The target is a winged helix-turn-helix transcriptional regulator from Cyanophyceae: MPKSSSRVRFPASYLGQLTQLLQLLSDETRLSLVLWLAQGESSVSELCAELKLPQSTVSHHLGLLRLAGLVQSRRQGRQVYYHINQVLWRRMASSFFDHLPEGEVRRLTLDRFVIQELP

The starting binder is a nanobody: EVQLVESGGGLVQPGGSLRLSCTTSTSLSIFSELGWYRQAPGKQRELVASIAALGFTGYADSMKGRFTISRDNARNTVFLEMNNLTTEDTAVYYCNAKRNTASRGVTPYWGQGTQVTVSS

Computed backbone of the complex, before any changes:
């Protein structure tokens, strides 16, 4: 029998997890940090310069992202570098698509907007 | 000083179930990731399951559907529920917690392990 393309229901527990992630990213500074770091690892000094923000502000927001596991730091000499935690982001993406109907390409369409699982 | 204490290991027959517990000396909120690893004799330590601070979980392929990781933040405890056990699941199971700080990066903490033995 062909699999129904009808709607799926996201479990309440998963919606809670996704909501917490989106709330964390709803801050303009934290979103900017994530988008910049998605393009490559950066030192705290570079992030401050790029975002034109004081180190105390950048470090505060990096701390929130770090505690949630979205980014990770490493020390190199006197510099602290941050990078995206690829493993967690991959798991979050997998969790999302696992809730969609199985098929050749899992996707969610919002009018002209498509969120699609990459091969 | 972070301390992890595992419990719940033991001897179980094939097809049986066990629930492992790991209690931390600190709030779970300081960890970006919590997890369970195992090491069988003569094998390398391998990931069994993990749970991130935001609640997203990951499982090794061979444990998929049989094992469930969860946590109770109020009791500073992480659980591994293991079902349909086989002799291949015999190993020492280790609780792991990862703390991610700006100055040190990711620092892992390990319990001493609890033996799980599956035999008839």

The site combines a helical surface, including target Q17, L21, R66, A68, L88, R91 and M92, with a strand running through V71, Q72 and S73. The nanobody's CDR2 loop lies against the helices, CDR3 follows the strand, and E33 of CDR1 pairs with target R91. Numbering is sequential along each chain, with no antibody scheme applied. All structures and binding effects here are computed predictions, not experimental measurements.

We begin with N100D in CDR3. The asparagine rests against target R66, makes a backbone hydrogen bond to it, and also bonds to the backbone of V71. Predicted binding is stronger, and this candidate becomes the baseline, the best design so far and the one on which new mutations are made. Aspartate keeps the R66 contacts, adds a salt bridge to it, and trades V71 for hydrogen bonds with S73, while binder A102 loses its own S73 bond. A negative charge beside the arginine, together with the new hydrogen bonds, probably explains the gain.

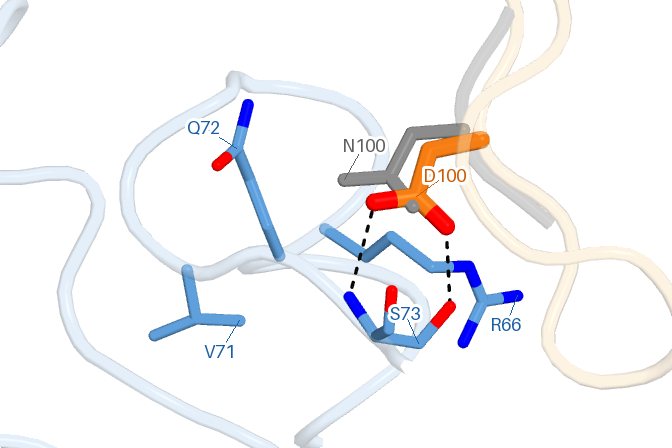
N100D is shown with target R66, V71, Q72 and S73, with the old side chain in gray, the new one in orange and target residues in blue. Dashes in these pictures mark polar contacts in a single prediction; only those that persist from model to model count as bonds in the text.

The next candidate combines G58F, T101R and G105L. The glycines at 58 and 105 graze target R91 and S73 respectively, and T101 makes a backbone hydrogen bond to S73. Predicted binding is much weaker, and no reliable bound arrangement emerges. All three replacements add bulk, so crowding is plausible, but their effects cannot be separated.

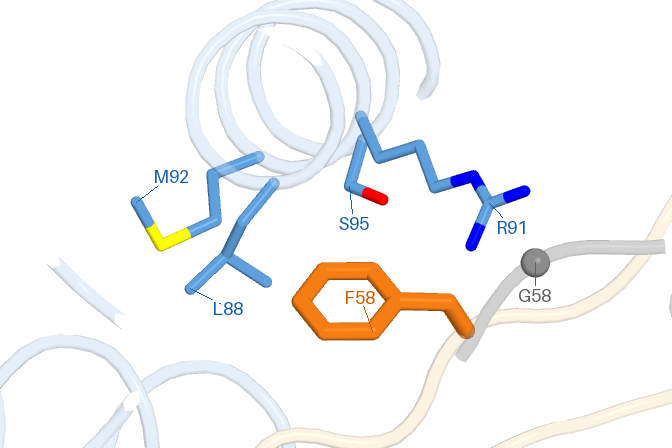
G58F is shown beside target L88, R91, M92 and S95.

S32R, G105R and V106L come together. In CDR1, S32 skims target residues 66 to 69; in CDR3, G105 brushes target S73 and V106 lies against Q72. The modelled interface deteriorates badly, leaving the binder's placement uncertain. Two added arginines may be unwelcome on a surface that already carries target R66 and R75.

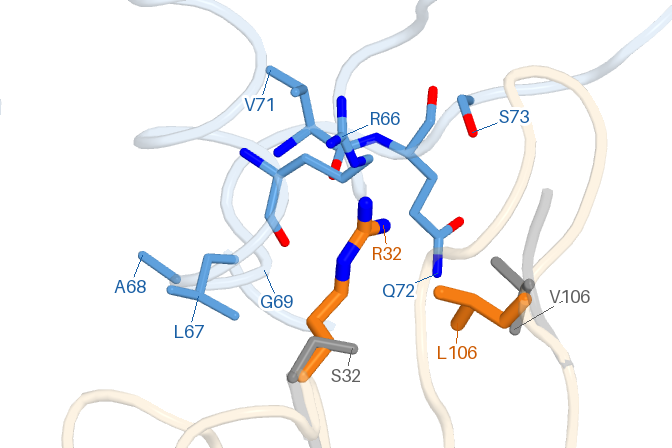
S32R and V106L are laid onto the earlier design's pose, beside target R66, L67, A68, G69 and residues 71 to 73.

G58L changes just the CDR2 glycine that lightly touches target R91. Predicted binding is far weaker. Leucine packs against R91 and binder F56 picks up target Y14, so the contacts do not explain the loss. A side chain here may disturb the arginine's position, or the binder's backbone may need glycine's flexibility.

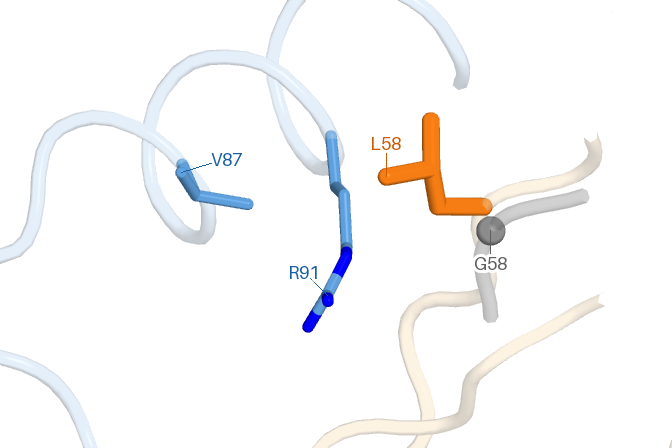
G58L appears with target V87 and R91.

Now consider S29I, S32E and S103P. The two CDR1 serines sit loosely by target L67, while S103 in CDR3 makes a backbone hydrogen bond to target R75. The modelled interface deteriorates sharply. I29 still only grazes L67, E32 bonds to target Q72, and P103 keeps a backbone bond to R75 while packing against R75 and V80. Elsewhere, binder F56 and A102 gain packing, but A52 leaves target L88 and T101 loses its bond to S73. The new contacts may come at the price of shifting established ones.

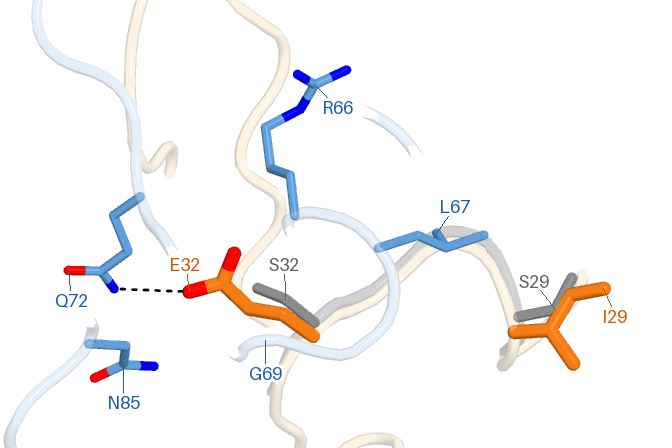
S32E and S29I are shown with target R66, L67, G69, Q72 and N85.

Another candidate joins S29T, at the edge of target L67, with L54K and G55N in CDR2. L54 nestles against target L21 and A68, and the backbone of G55 bonds to Q17. Predicted binding is much weaker, with no dependable complex to inspect. Putting a charged lysine on a nonpolar patch is a likely cost, though losing the glycine could also strain the loop.

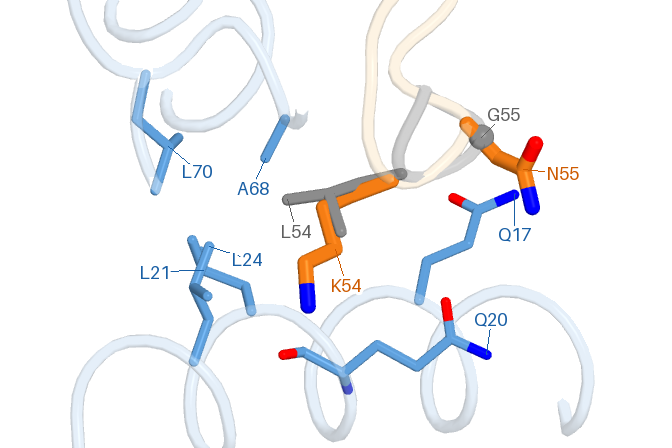
L54K and G55N are overlaid on the earlier design's pose, among target Q17, Q20, L21, L24, A68 and L70.

F56Y, D100N and T101I touch both halves of the site. F56 lies on target Q17, L21 and M92, D100 engages R66 and S73, and T101 bonds to S73. The modelled interface deteriorates so far that its contacts cannot be trusted. Restoring asparagine gives up the earlier gain, and tyrosine's hydroxyl may suit its largely nonpolar surroundings poorly, but no mutation is isolated here.

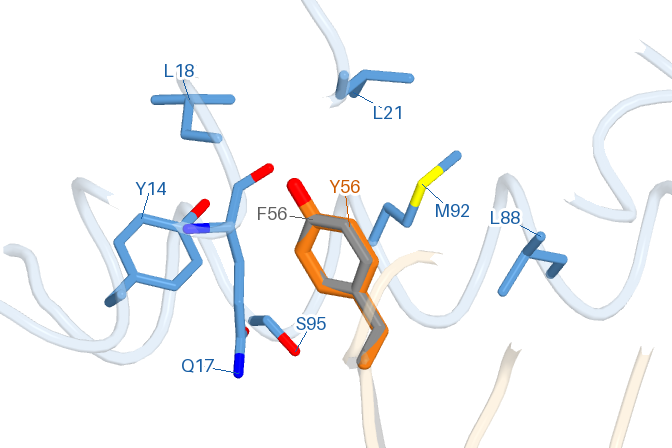
F56Y is placed on the earlier design's pose, with target Y14, Q17, L18, L21, L88, M92 and S95.

Next come L28I, E33D and F56W. L28 in CDR1 has no persistent target contact, E33 forms the salt bridge with target R91, and F56 covers Q17, L21 and M92. The modelled interface improves, and all three mutations enter the baseline. I28 still makes no lasting contact, and D33 keeps the salt bridge. Tryptophan retains phenylalanine's partners and also reaches target Y14, L18, L88 and S95. Its larger ring filling the space between the helices is the likeliest explanation, although it is not tested alone.

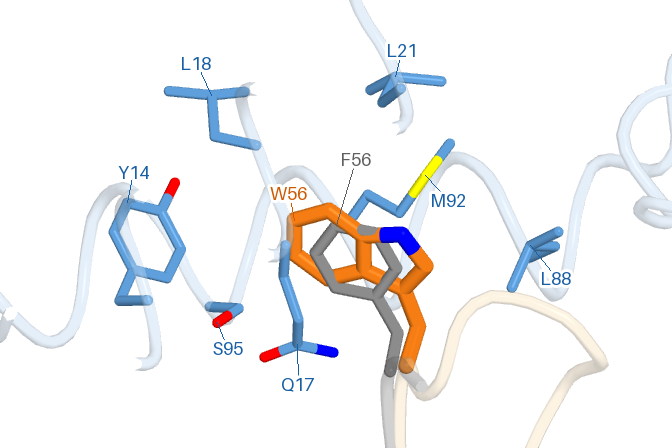
F56W is shown among target Y14, Q17, L18, L21, L88, M92 and S95.

S29Y, S32M and D33E all fall in CDR1. S29 grazes target L67, S32 skims R66, L67 and G69, and D33 pairs with R91. Predicted binding falls steeply, and the binder finds no convincing position. Glutamate has already made the R91 salt bridge in earlier designs, so suspicion falls more on the two bulky replacements for serine.

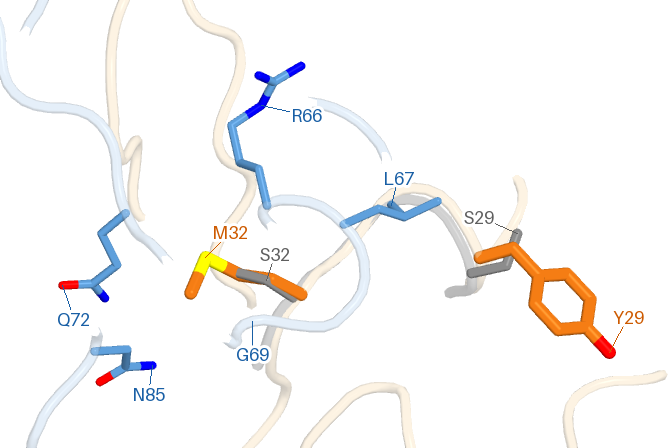
S32M and S29Y appear beside target R66, L67, G69, Q72 and N85.

S103A removes the hydroxyl from a serine that now only brushes target R75. Predicted binding is essentially unchanged, and the baseline stays as it is. Alanine makes the same light contact, suggesting that the hydroxyl contributes little.

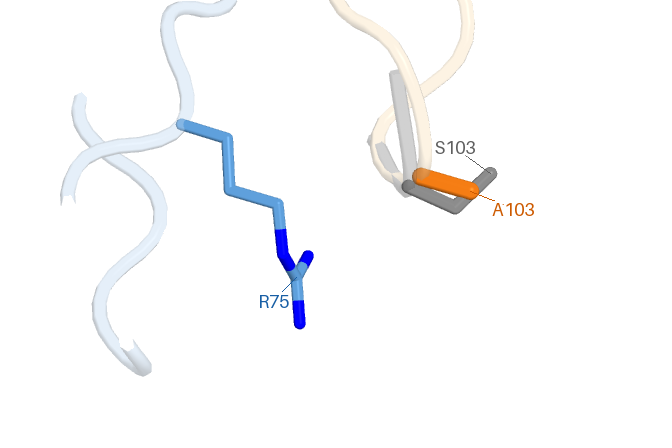
S103A is shown next to target R75.

The following candidate carries S29N, G58S and D100F. S29 and G58 have only glancing contact with target L67 and R91 respectively, whereas D100 holds R66 and S73. The modelled interface deteriorates greatly and has no well-defined geometry. Phenylalanine can supply neither the charge nor the side-chain hydrogen bonds of aspartate, and replacing G58 may add to the cost.

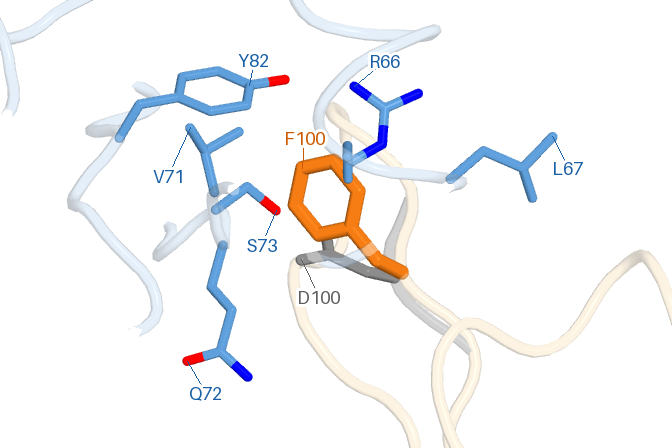
D100F is laid onto the earlier design's pose, with target R66, L67, V71, Q72, S73 and Y82.

Take S50E, K98I and S103A together. S50 in CDR2 hydrogen bonds to target R91, K98 in CDR3 has no stable partner on the target, and S103 brushes R75. Predicted binding is stronger, making this the new baseline. E50 packs against R91 and forms a salt bridge, so the arginine now meets two binder carboxylates, and it also gains a backbone hydrogen bond from W56. I98 and A103 add no contacts. Since S103A made little difference alone, the new charge pair is an attractive explanation, but an indirect effect of K98I remains possible.

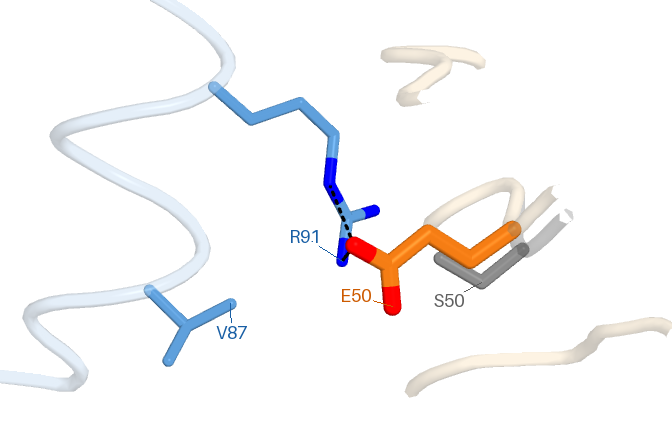
S50E appears with target V87 and R91.

S32T, A52S and W56F follow. S32 skims target residues 66 to 69, A52 rests on L88, and W56 spans the helical pocket. The modelled interface deteriorates markedly. T32 packs against target L67 and G69, and binder L54 against L21, but S52 scarcely reaches L88. Phenylalanine gives up target L18, L88 and S95 along with the backbone bond to R91. Thinner packing around L88 probably outweighs the additions.

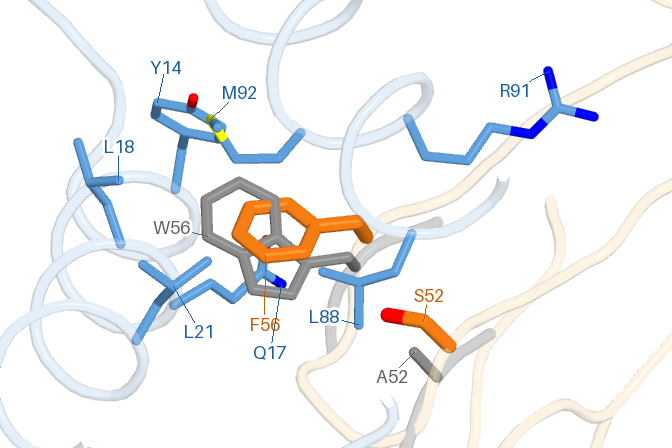
W56F and A52S are shown with target Y14, Q17, L18, L21, L88, R91 and M92.

In the candidate with S32W, T57D and T101D, the serine again lies loosely along target residues 66 to 69, T57 in CDR2 grazes R91, and T101 bonds through its backbone to S73. Predicted binding is far weaker, without a trustworthy bound structure. Tryptophan may be too large for position 32, though either aspartate could also contribute.

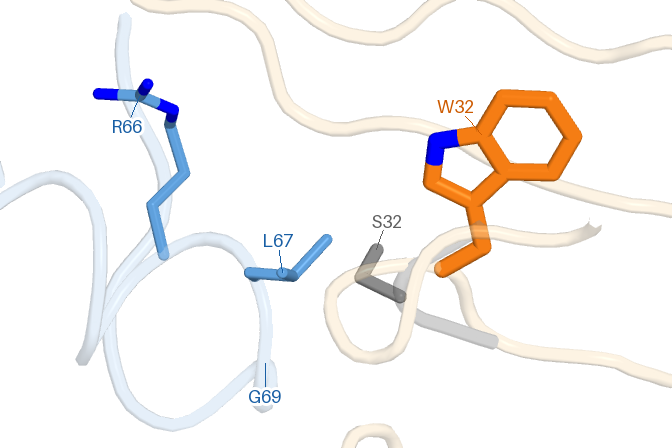
S32W is overlaid on the earlier design's pose, near target R66, L67 and G69.

D33E on its own lengthens one of the acids paired with target R91. The modelled interface holds about level, and the baseline keeps aspartate. Glutamate preserves the salt bridge, so charge seems to matter more than reach here. That also supports attributing the earlier results involving position 33 to the accompanying mutations.

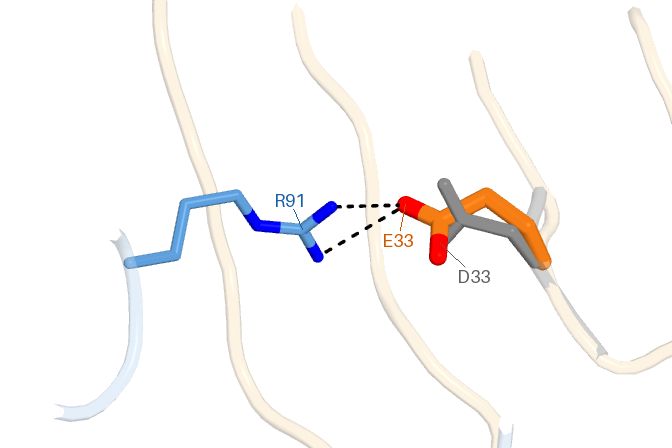
D33E is shown facing target R91.

Then we have S32T, E50S and W56F. S32 lightly touches target residues 66 to 69, E50 pairs with R91, and W56 occupies the pocket between the helices. Binding is predicted to be much weaker. Threonine again packs against target L67 and G69, and binder L54 against L21. Serine offers R91 a hydrogen bond in place of a salt bridge, while phenylalanine touches R91 but loses the backbone bond to it and the packing on L18, L88 and S95. Both candidates containing W56F fare poorly, consistent with a preference for the larger ring, although both also carry S32T.

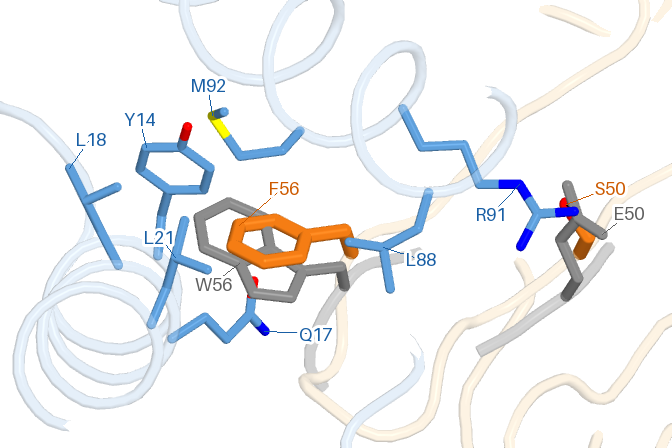
W56F and E50S appear among target Y14, Q17, L18, L21, L88, R91 and M92.

T101E replaces the threonine whose backbone bonds to target S73. Predicted binding is weaker. Glutamate loses that bond and merely brushes target R66. Binder A102 gains packing on R66, but V106 leaves Q72, and R91 loses both the D33 salt bridge and the W56 backbone bond. Threonine's branched side chain favors an extended backbone, so replacing it may shift CDR3 and, with it, the seating of the whole binder.

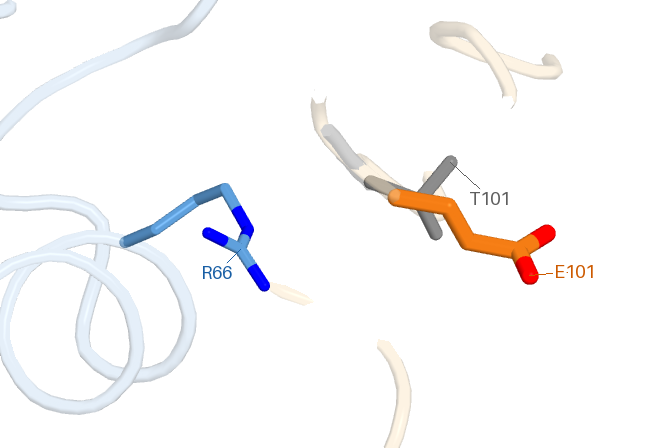
T101E is shown near target R66.

A53D, T57S and D100I are made together. A53 in CDR2 just reaches target L67 and A68, T57 grazes R91, and D100 hydrogen bonds to R66 and S73, though its salt bridge is not evident in this baseline. The modelled interface deteriorates severely, with no credible placement of the binder. Isoleucine cannot make aspartate's side-chain bonds, and D53 would bring a charge close to nonpolar residues; either could be responsible.

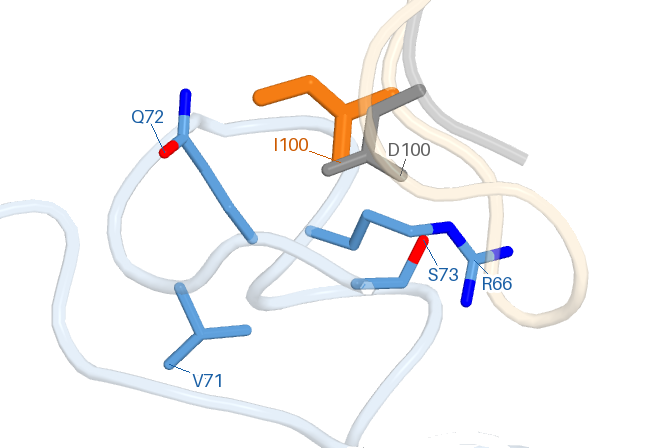
D100I is placed on the earlier design's pose, beside target R66, V71, Q72 and S73.

A102G removes the methyl group from a CDR3 residue in light contact with target R66, S73, R75, V80 and Y82. The modelled interface deteriorates. Glycine makes its own backbone hydrogen bond to S73, but binder T101 loses its bond there, V106 comes off Q72, and W56 loses its backbone bond to R91. The added flexibility probably lets the loop settle in a less favorable position.

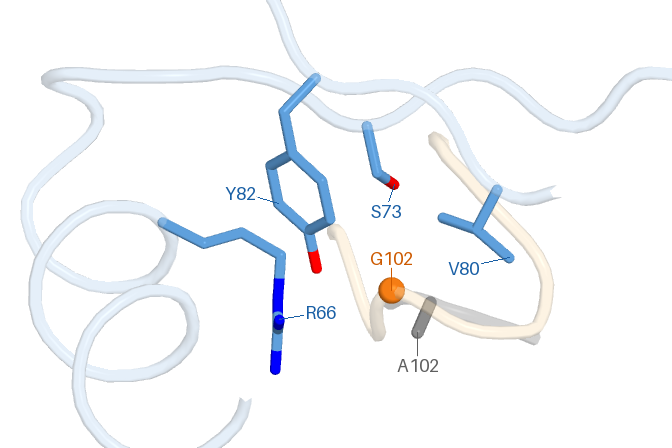
A102G is shown with target R66, S73, V80 and Y82.

The best design overall is the baseline established by S50E, K98I and S103A, which also carries N100D, L28I, E33D and F56W. Its predicted binding is much stronger than that of the starting nanobody, and its interface is modelled with moderate confidence.

Its sequence is: EVQLVESGGGLVQPGGSLRLSCTTSTSISIFSDLGWYRQAPGKQRELVAEIAALGWTGYADSMKGRFTISRDNARNTVFLEMNNLTTEDTAVYYCNAIRDTAARGVTPYWGQGTQVTVSS

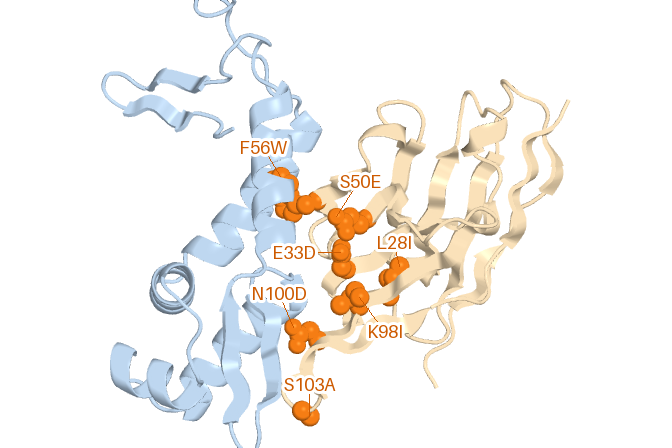
The whole final complex is shown with the target in pale blue, the binder in pale orange and the side chains that differ from the start as orange spheres.

Against the target's helices, the predictions favor a large aromatic side chain at binder position 56, where tryptophan reaches Y14, Q17, L18, L21, L88, M92 and S95. They favor keeping nonpolar A52 and L54 nearby, with G55 bonding through its backbone to target Q17. Target R91 is best met by acids at binder positions 33 and 50, with either aspartate or glutamate serving at 33. Along the strand, the preference is for aspartate at 100 to engage target R66 and S73, threonine at 101 and alanine at 102 to hold the loop in place, and V106 against Q72. Position 103 accepts serine or alanine.

The predictions disfavor bulk at binder position 58, glutamate at 101 and glycine at 102. Less directly, because the evidence comes from combined mutations, they argue against enlarging S29, S32 or G105, placing charges at 53 or 54, and putting a hydrophobic residue at 100. Throughout, they favor added contacts that leave the helical pocket, the R91 charge pairs and the bonds to S73 in place together.